Researcher: The target is an EfeO-type cupredoxin-like domain-containing protein from Actinomycetota: MKIRKCTGIVMAALLLISCGGSAEKKAVAPPMDGVVRVTTYDSQKFDAEMYEAEEGLVKIEYLLDGFQSHTLVIEGMEDDFKLEVGDEKTALGEIELKAGRYILYCDIAGHRTSGMEAKLLVS

The starting antibody Fv is: VH: QVQLKESGPGLVAPSQSLSITCTVSGFSLTSNAVNWIRQPPGKGLEWLGMILVGGKTFYNSALKSRLSITKDNSKSQVFLKMNSLQTDDTARYYCARENQIEPGLYAIDYWGQGTLVTVSA VL: DIQMTQTTSSLSASLGDRVTISCRASHDIEQFLNWYQQKPDGTLKLLIYYAKKLVSGVPSRFSGSGSGTDYSLTISNLEQEDVATYFCQQDYGTSDTFGGGTKLEIK

Folding the sequences together gives this model.
């Protein structure tokens, strides 16, 4: 699921990039309040080992710094939540989560074992 | 049937390294994380660390500089290495399976019988 | 790290009694607390997860309660097979911590 974004702002925001690989570097806005940002890279890593969210409707922003396609799924809930980045560098999604500890990972073959795996604590 | 079995050296001299192998059966290391826990004689349980399905590791912060957990999925084995042993590292060392019982709820549901490691000059 | 305290290290009770074992966390652990039983032969098993949820196959005389920093395990109608050491464990965040254990004996 991809969400056309960019709440226009004073701060640098993710911009809609014209197709065709106009991949100029843009300053990345800070995460919005109440949104869990997961950044991923061509090195097949996430930017953190653990993320935190409040119980209820959890909003996740998936951000690619690079060119390699990646997914983001939740272990045990792969049919309920999946984000993709690649050509589109940002994806937004949301899911209702009860308090718990969740595992985020990329389901592209080999990517989880290369390091694309992290905890999400929902409390 | 889910089983975990630890195999270690028994007796180790101080300042040496410990290597313990956990061999699992009845489940796949591609489906479940594994924890390492130790228990000094007559004392309580101390969590050492864990390895997730994808190989990400987490460690007890007080011991992190001395610990390494790795695994070989094809051999159904998880490995614990601990460096710079001292006599107070004498303990029974356990590996244990972590399972997702419900979405978002994980717990250690099966333990090995543990292997005793004595660190003595 | 989050410290887990079981202030009672040993407890003596009679068959048929109701006993309560306490566990306190140094920080709010949001019910991310499990209870384990270690039999005298050293074997360990999970009894309770997420503070209050009973594992399938564990007798219903075991129950868990609590929230925030204060948790307890209750054994109603104590039986001889319940002689064991009981550990609480928090699994909030990226590291785990066990309580010191409470040894239960029949007097």
């Amino acid at each position: 699921m991809k969400i056309r974004k960019c709440t226009g702002i004073v701060m640098a925001a993710l911009l809609l990039i014209s197709c065709g690989g106009s991949a100029e570097k843009k300053a990345v806005a800070p995460p919005m309040d109440g949104v869990v940002r997961v950044t991923t890279y061509d090195s097949q890593k996430f930017d953190a080992e653990m993320y935190e969210a409040e119980e209820g409707l959890v909003k996740i922003e998936y951000l690619l710094d690079g060119f390699q396609s990646h997914t983001l799924v939740i272990e045990g809930m792969e049919d309920d939540f999946k984000l993709e980045v690649g050509d589109e560098k940002t994806a937004l999604g949301e899911i209702e989560l009860k308090a718990g500890r969740y595992i985020l990972y990329c389901d592209i073959a080999g990517h989880r074992t290369s390091g694309m795996e992290a905890k999400l604590l929902v409390s | 049937q889910v089983q975990l079995k630890e195999s270690g050296p028994g007796l180790v001299a101080p300042s040496q390294s410990l290597s313990i192998t956990c061999t699992v059966s009845g489940f796949s290391l591609t489906s479940n994380a594994v924890n390492w826990i130790r228990q000094p004689p007559g004392k309580g349980l101390e969590w050492l660390g864990m390895i997730l399905v994808g190989g990400k590791t987490f460690y007890n912060s007080a011991l992190k500089s001395r610990l390494s957990i790795t695994k070989d999925n094809s051999k159904s084995q998880v490995f614990l290495k601990m460096n710079s042993l001292q006599t107070d590292d004498t303990a029974r060392y356990y590996c244990a399976r972590e399972n997702q019982i419900e979405p978002g709820l994980y717990a250690i549901d099966y333990w090995g019988q543990g292997t005793l490691v004595t660190v003595s000059a | 790290d989050i410290q887990m305290t079981q202030t009672t290290s040993s407890l003596s009770a009679s068959l048929g009694d109701r006993v309560t074992i306490s566990c306190r966390a140094s920080h709010d652990i949001e019910q991310f607390l499990n209870w384990y039983q270690q039999k005298p032969d050293g074997t360990l098993k999970l009894l309770i997860y997420y503070a209050k949820k009973l594992v399938s196959g564990v007798p219903s005389r075991f129950s868990g309660s609590g929230s925030g920093t204060d948790y307890s395990l209750t054994i109603s109608n104590l039986e001889q097979e319940d002689v064991a050491t009981y550990f609480c464990q928090q699994d909030y965040g990226t590291s785990d911590t066990f309580g010191g254990g409470t040894k239960l004996e029949i007097k």

Where does it sit?

Modeller: Mainly across strands bearing Arg101, Ile103, Glu117, Lys119 and Leu121. Unprefixed residues are the target's; H: and L: mark the antibody's heavy and light chains, each numbered sequentially. Every structure and outcome here is a computed prediction, not a measurement.

Researcher: How does H:L52F, in CDR-H2, rank against the starting design, our reference?

Modeller: The reference is predicted to bind far more strongly. Leucine packs on Glu117; phenylalanine adds Ile103 and Lys119, but H:Phe58 loses Lys119. The rigid ring may crowd its neighbour.

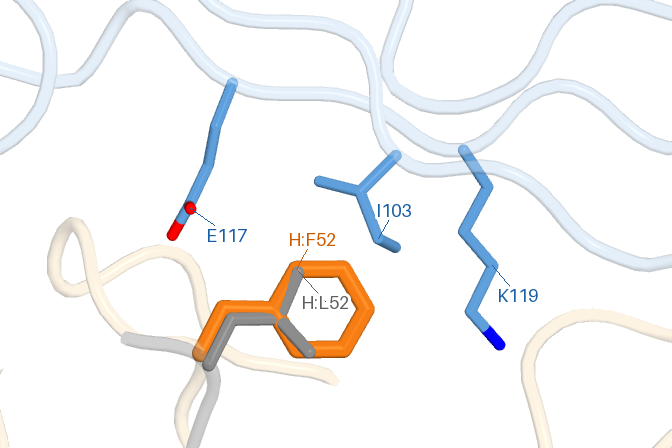
H:L52F near Ile103, Glu117 and Lys119, with the old side chain gray, the new one orange and target residues blue. Dashes in these pictures mark polar contacts in a single prediction; the discussion ignores those that don't recur across predictions.

Researcher: Which way does H:P103G, in CDR-H3, push binding?

Modeller: Upward in the prediction, making this the reference. Proline only grazes Tyr102, and glycine has no steady contact. H:Gln100 and H:Tyr106 even lose hydrogen bonds to Glu75, so contacts don't explain the gain. Perhaps the freer loop settles better.

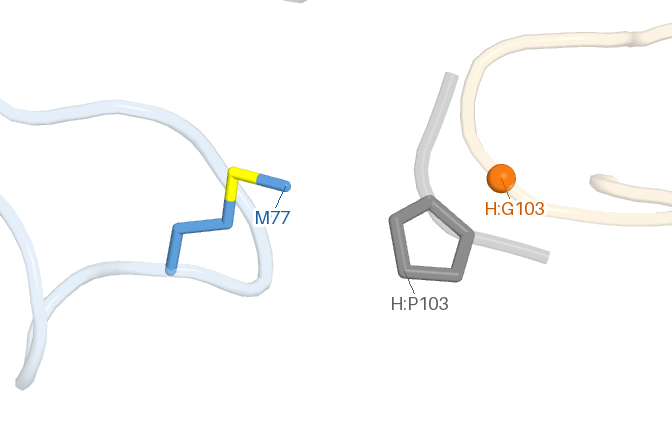
H:P103G near Met77.

Researcher: Should H:L52F be avoided on this background?

Modeller: Yes, predicted binding drops sharply. Leucine rests on Glu117, whereas phenylalanine leaves the variant without a reliable placement, again suggesting a poorly fitting ring.

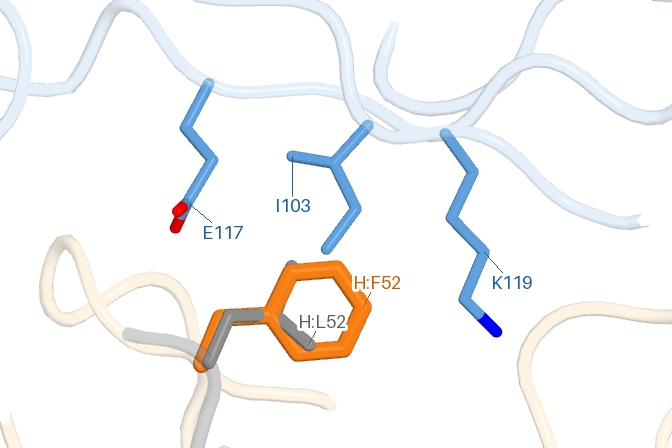
H:L52F near Ile103, Glu117 and Lys119.

Researcher: Does H:Q100Y, in CDR-H3, help or hurt?

Modeller: It is predicted to hurt. Glutamine has no steady contact, while tyrosine reaches Gly76 and H:Tyr106 regains Glu75. However, H:Lys56 loses its salt bridge to Glu49 and L:Phe32 leaves Leu121, plausibly a poor trade.

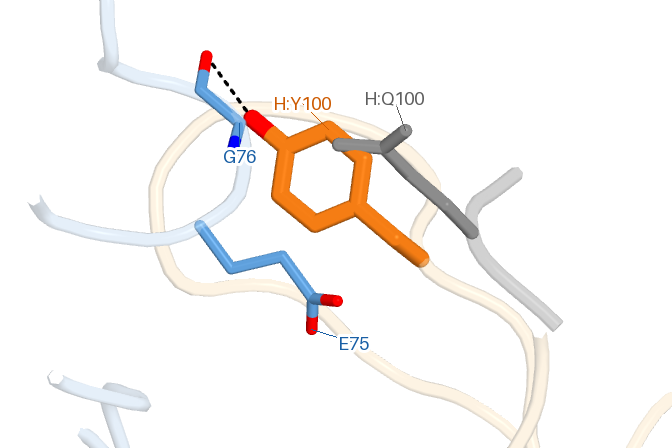
H:Q100Y near Glu75 and Gly76, with the old binder overlaid on the new pose.

Researcher: How does neighbouring H:I101D compare with the reference?

Modeller: The variant is predicted to bind more strongly and replaces it. Neither side chain holds a target contact, so the effect looks indirect; aspartate may suit an exposed loop position. H:Leu52 gains Ile103 and L:Asp91 gains Arg101, though H:Gly104 loses its backbone bond to Arg101.

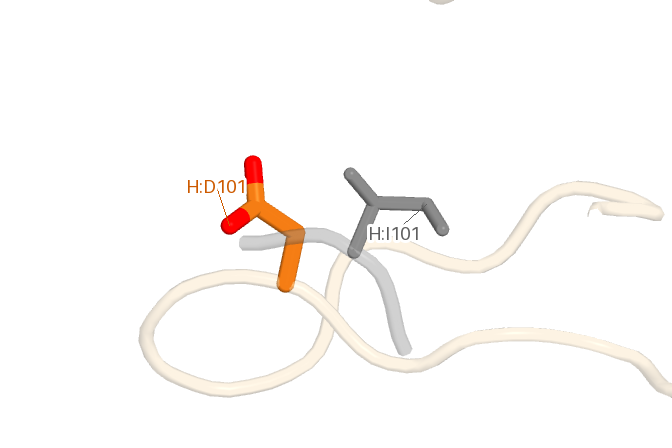
H:I101D, with no target residue close enough to draw.

Researcher: Where does H:L52M + H:G104K + L:Y92M take binding?

Modeller: Upward, the prediction says, so all three carry forward. Flexible H:Met52 adds Lys119 to leucine's Ile103 and Glu117 contacts, perhaps adapting where a ring cannot. Where glycine hardly touched, H:Lys104 hydrogen-bonds to the Ala99 backbone and packs on Tyr102. In CDR-L3, L:Met92 keeps Leu121 but drops tyrosine's hydrogen bond to Glu52. No single mutation can take the credit.

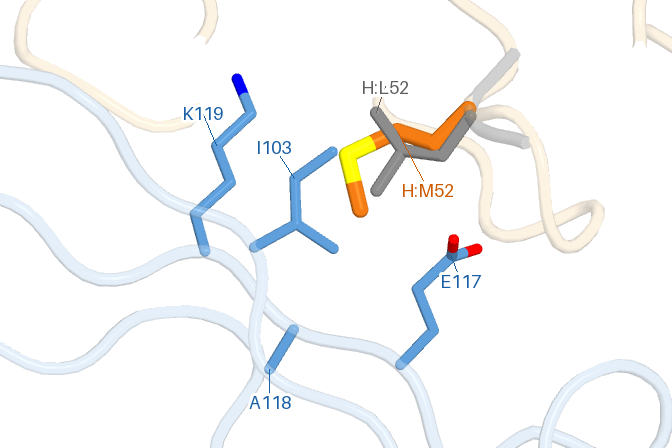
H:L52M near Ile103, Glu117, Ala118 and Lys119.

Researcher: Is H:F58K, in CDR-H2, one to avoid?

Modeller: Yes, modelled binding falls steeply. Phenylalanine lies against Glu49 and Lys119; with lysine, no dependable pose emerges. Losing the flat ring and bringing positive charge near Lys119 could both contribute.

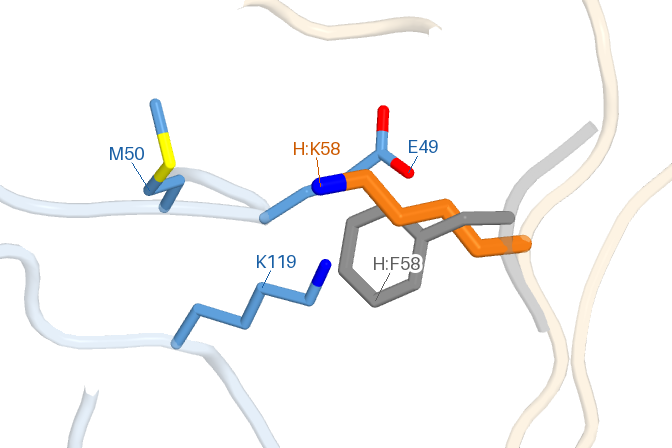
H:F58K near Glu49, Met50 and Lys119, overlaid on the earlier design's pose.

Researcher: How would you rate H:T57N + H:G103H + L:D91Q?

Modeller: It hurts badly in the prediction. The heavy-chain positions go from marginal contacts to none that persist. In CDR-L3, glutamine reduces aspartate's salt bridge with Arg101 to a neutral hydrogen bond, and L:Met92 loses Leu121. The missing charge is a suspect, but isn't isolated.

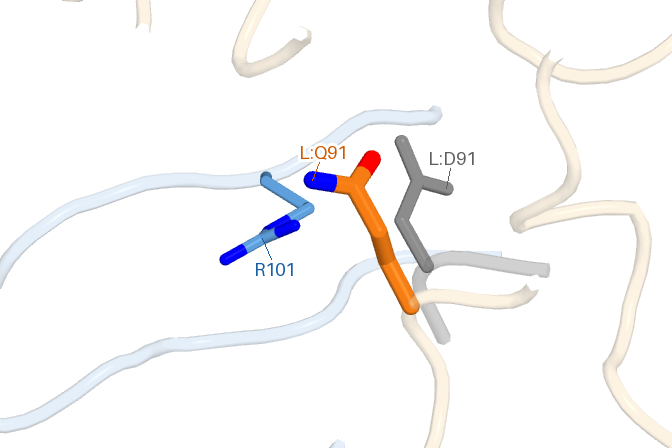
L:D91Q beside Arg101.

Researcher: Which ranks higher, H:G54H + L:M92V + L:G93D or the reference?

Modeller: The reference, by a wide predicted margin. In CDR-H2, histidine trades glycine's backbone hydrogen bond to Glu117 for a bond to Arg112. H:Gly55 and H:Met52 also let go of Glu117. L:Val92 retains Leu121, and L:Asp93, like glycine, only brushes Met50. The CDR-H2 disruption looks likeliest, though this variant cannot separate the causes.

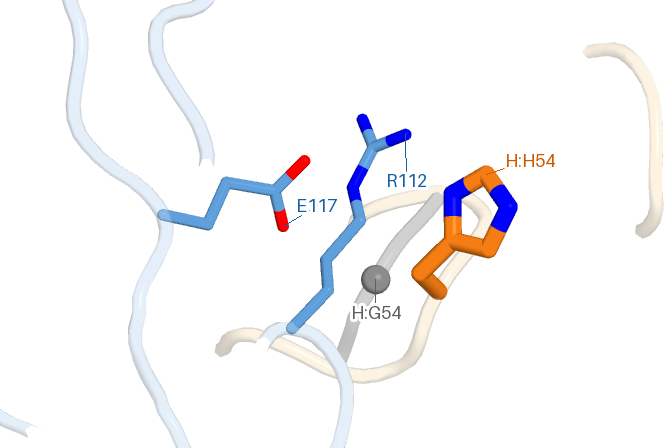
H:G54H near Arg112 and Glu117.

Researcher: Which way does H:E98Y, in CDR-H3, move binding?

Modeller: Far downward, as modelled. Glutamate forms a salt bridge with Arg101, whereas the tyrosine variant has no convincing pose. A bulky neutral ring presumably cannot replace that charge pairing.

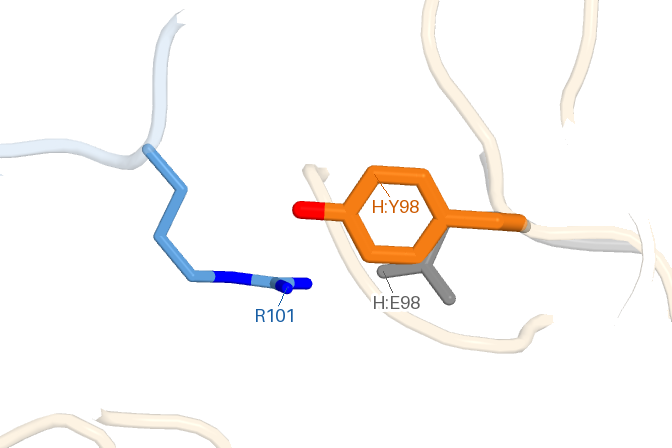
H:E98Y beside Arg101, overlaid on the earlier design's pose.

Researcher: Should we avoid L:E30K, in CDR-L1?

Modeller: Yes, expected binding drops heavily. Glutamate hydrogen-bonds to Ser123 and packs against it; lysine finds no lasting partner. The pose shifts, and H:Lys56 loses Glu49 and Glu117, suggesting that this edge position helps orient the whole antibody.

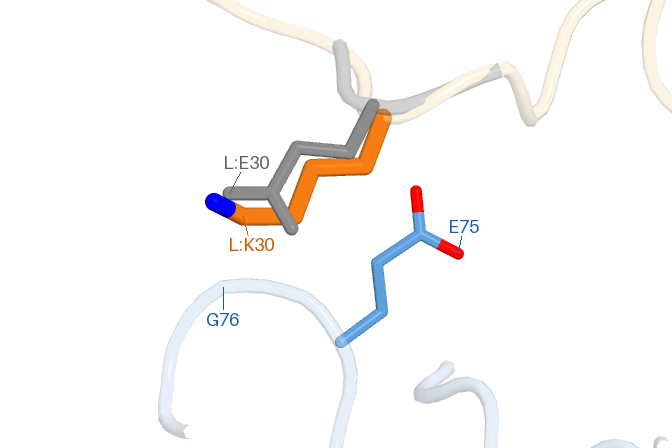
L:E30K with Glu75 and Gly76, the old binder overlaid on the new pose.

Researcher: What is your rating for H:G54H alone?

Modeller: It is predicted to hurt greatly. Histidine again takes Arg112 while the backbone bonds from H:Gly54 and H:Gly55 to Glu117 vanish, along with H:Met52's packing on Glu117 and Lys119. This mutation therefore suffices for a large loss without the light-chain changes.

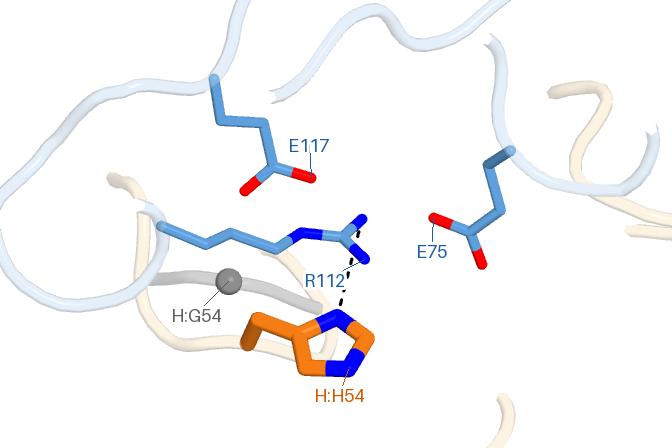
H:G54H with Glu75, Arg112 and Glu117.

Researcher: How does H:G54D rank?

Modeller: The reference is predicted to be much stronger. Glycine's backbone bond gives way to a complex that cannot be placed with confidence. Aspartate might repel Glu117, but histidine's loss suggests a shared cause: this turn probably needs glycine's small size or backbone freedom.

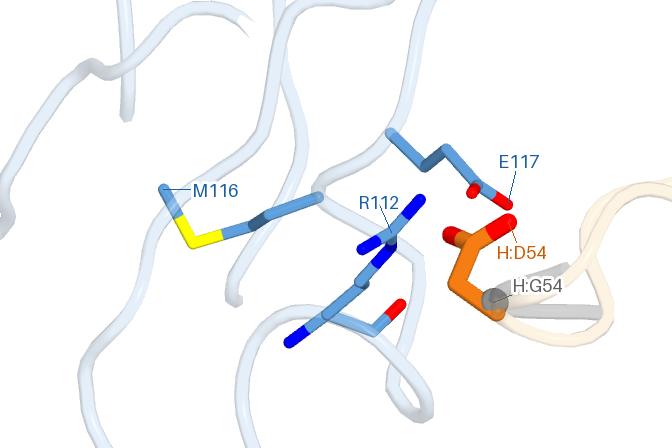
H:G54D near Arg112, Met116 and Glu117, overlaid on the earlier design's pose.

Researcher: In which direction does H:Q100V push binding?

Modeller: Downward, by prediction. Both side chains just skim Glu75 and Ile103, so contacts offer little explanation. Since tyrosine also loses here, the loop may prefer a flexible polar residue.

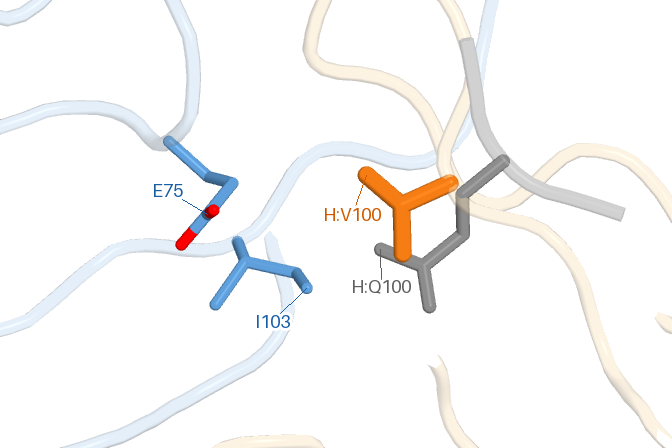
H:Q100V near Glu75 and Ile103.

Researcher: Should H:F58L be avoided?

Modeller: Yes, computed binding falls a long way. Phenylalanine's packing on Glu49 and Lys119 gives way to an uncertain pose. With both lysine and leucine faring poorly, the broad aromatic face seems to matter beyond mere hydrophobicity.

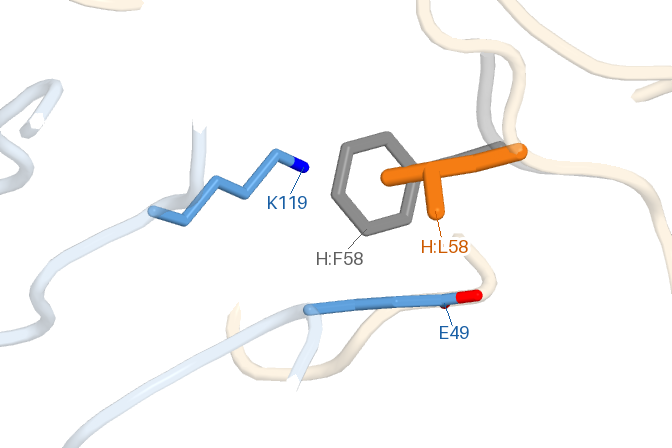
H:F58L near Glu49 and Lys119.

Researcher: Does H:K104D + L:F32Y + L:T94L help or hurt?

Modeller: It hurts severely in the prediction. In the reference, H:Lys104 bonds to the Ala99 backbone, L:Phe32 lies across Gly100, Arg101, Leu121 and Ser123, and L:Thr94 meets Met50. The variant has no trustworthy pose. Charge reversal, an added hydroxyl or extra bulk could each be responsible.

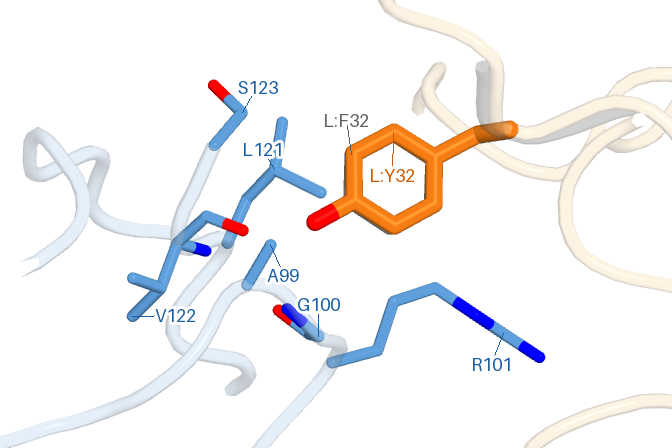
L:F32Y near Gly100, Arg101, Leu121 and Ser123, overlaid on the earlier design's pose.

Researcher: Rank H:G55D against the reference.

Modeller: The reference has far stronger predicted binding. Glycine's backbone hydrogen-bonds to Glu117; aspartate merely grazes it and Thr113. It may distort the CDR-H2 turn or repel the glutamate, and a new bond from H:Gln100 to Glu75 doesn't compensate.

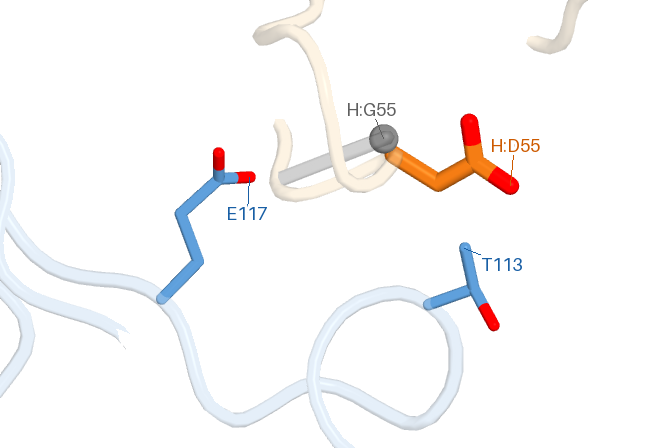
H:G55D near Thr113 and Glu117.

Researcher: Which design is best overall?

Modeller: The one carrying H:L52M + H:I101D + H:P103G + H:G104K + L:Y92M, predicted to bind far better than the start, with a confidently modelled interface.

Its sequence is: VH: QVQLKESGPGLVAPSQSLSITCTVSGFSLTSNAVNWIRQPPGKGLEWLGMIMVGGKTFYNSALKSRLSITKDNSKSQVFLKMNSLQTDDTARYYCARENQDEGKLYAIDYWGQGTLVTVSA VL: DIQMTQTTSSLSASLGDRVTISCRASHDIEQFLNWYQQKPDGTLKLLIYYAKKLVSGVPSRFSGSGSGTDYSLTISNLEQEDVATYFCQQDMGTSDTFGGGTKLEIK

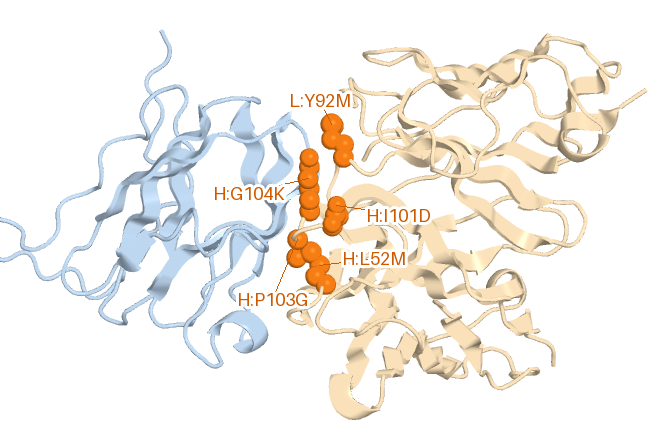
The final complex, with the target pale blue, the binder pale orange and side chains differing from the start as orange spheres.

Researcher: What does this target want from a binder?

Modeller: The predictions favor a CDR-H2 that hugs Glu117 through the backbones of H:Gly54, H:Gly55 and H:Lys56. That lysine also pairs with Glu49, while aromatic H:Phe58 covers Glu49 and Lys119. Nearby, H:Met52 offers flexible hydrophobic packing. Arg101 is met by two acids, H:Glu98 and L:Asp91, and by the backbones of H:Leu105 and H:Tyr106. On the light chain, L:Glu30 holds Ser123, while L:Phe32 and L:Met92 cover Leu121.

In CDR-H3, the predictions prefer polar H:Gln100, acidic H:Asp101 and flexible H:Gly103, despite little direct contact. H:Lys104 reaches Ala99, though it and both new methionines are supported only as a set.

They argue against phenylalanine at H:52, side chains at H:54 or H:55, losing the ring at H:58, and replacing the acids at H:98 or L:30. Extra contacts appear to be worth little when they displace these anchors.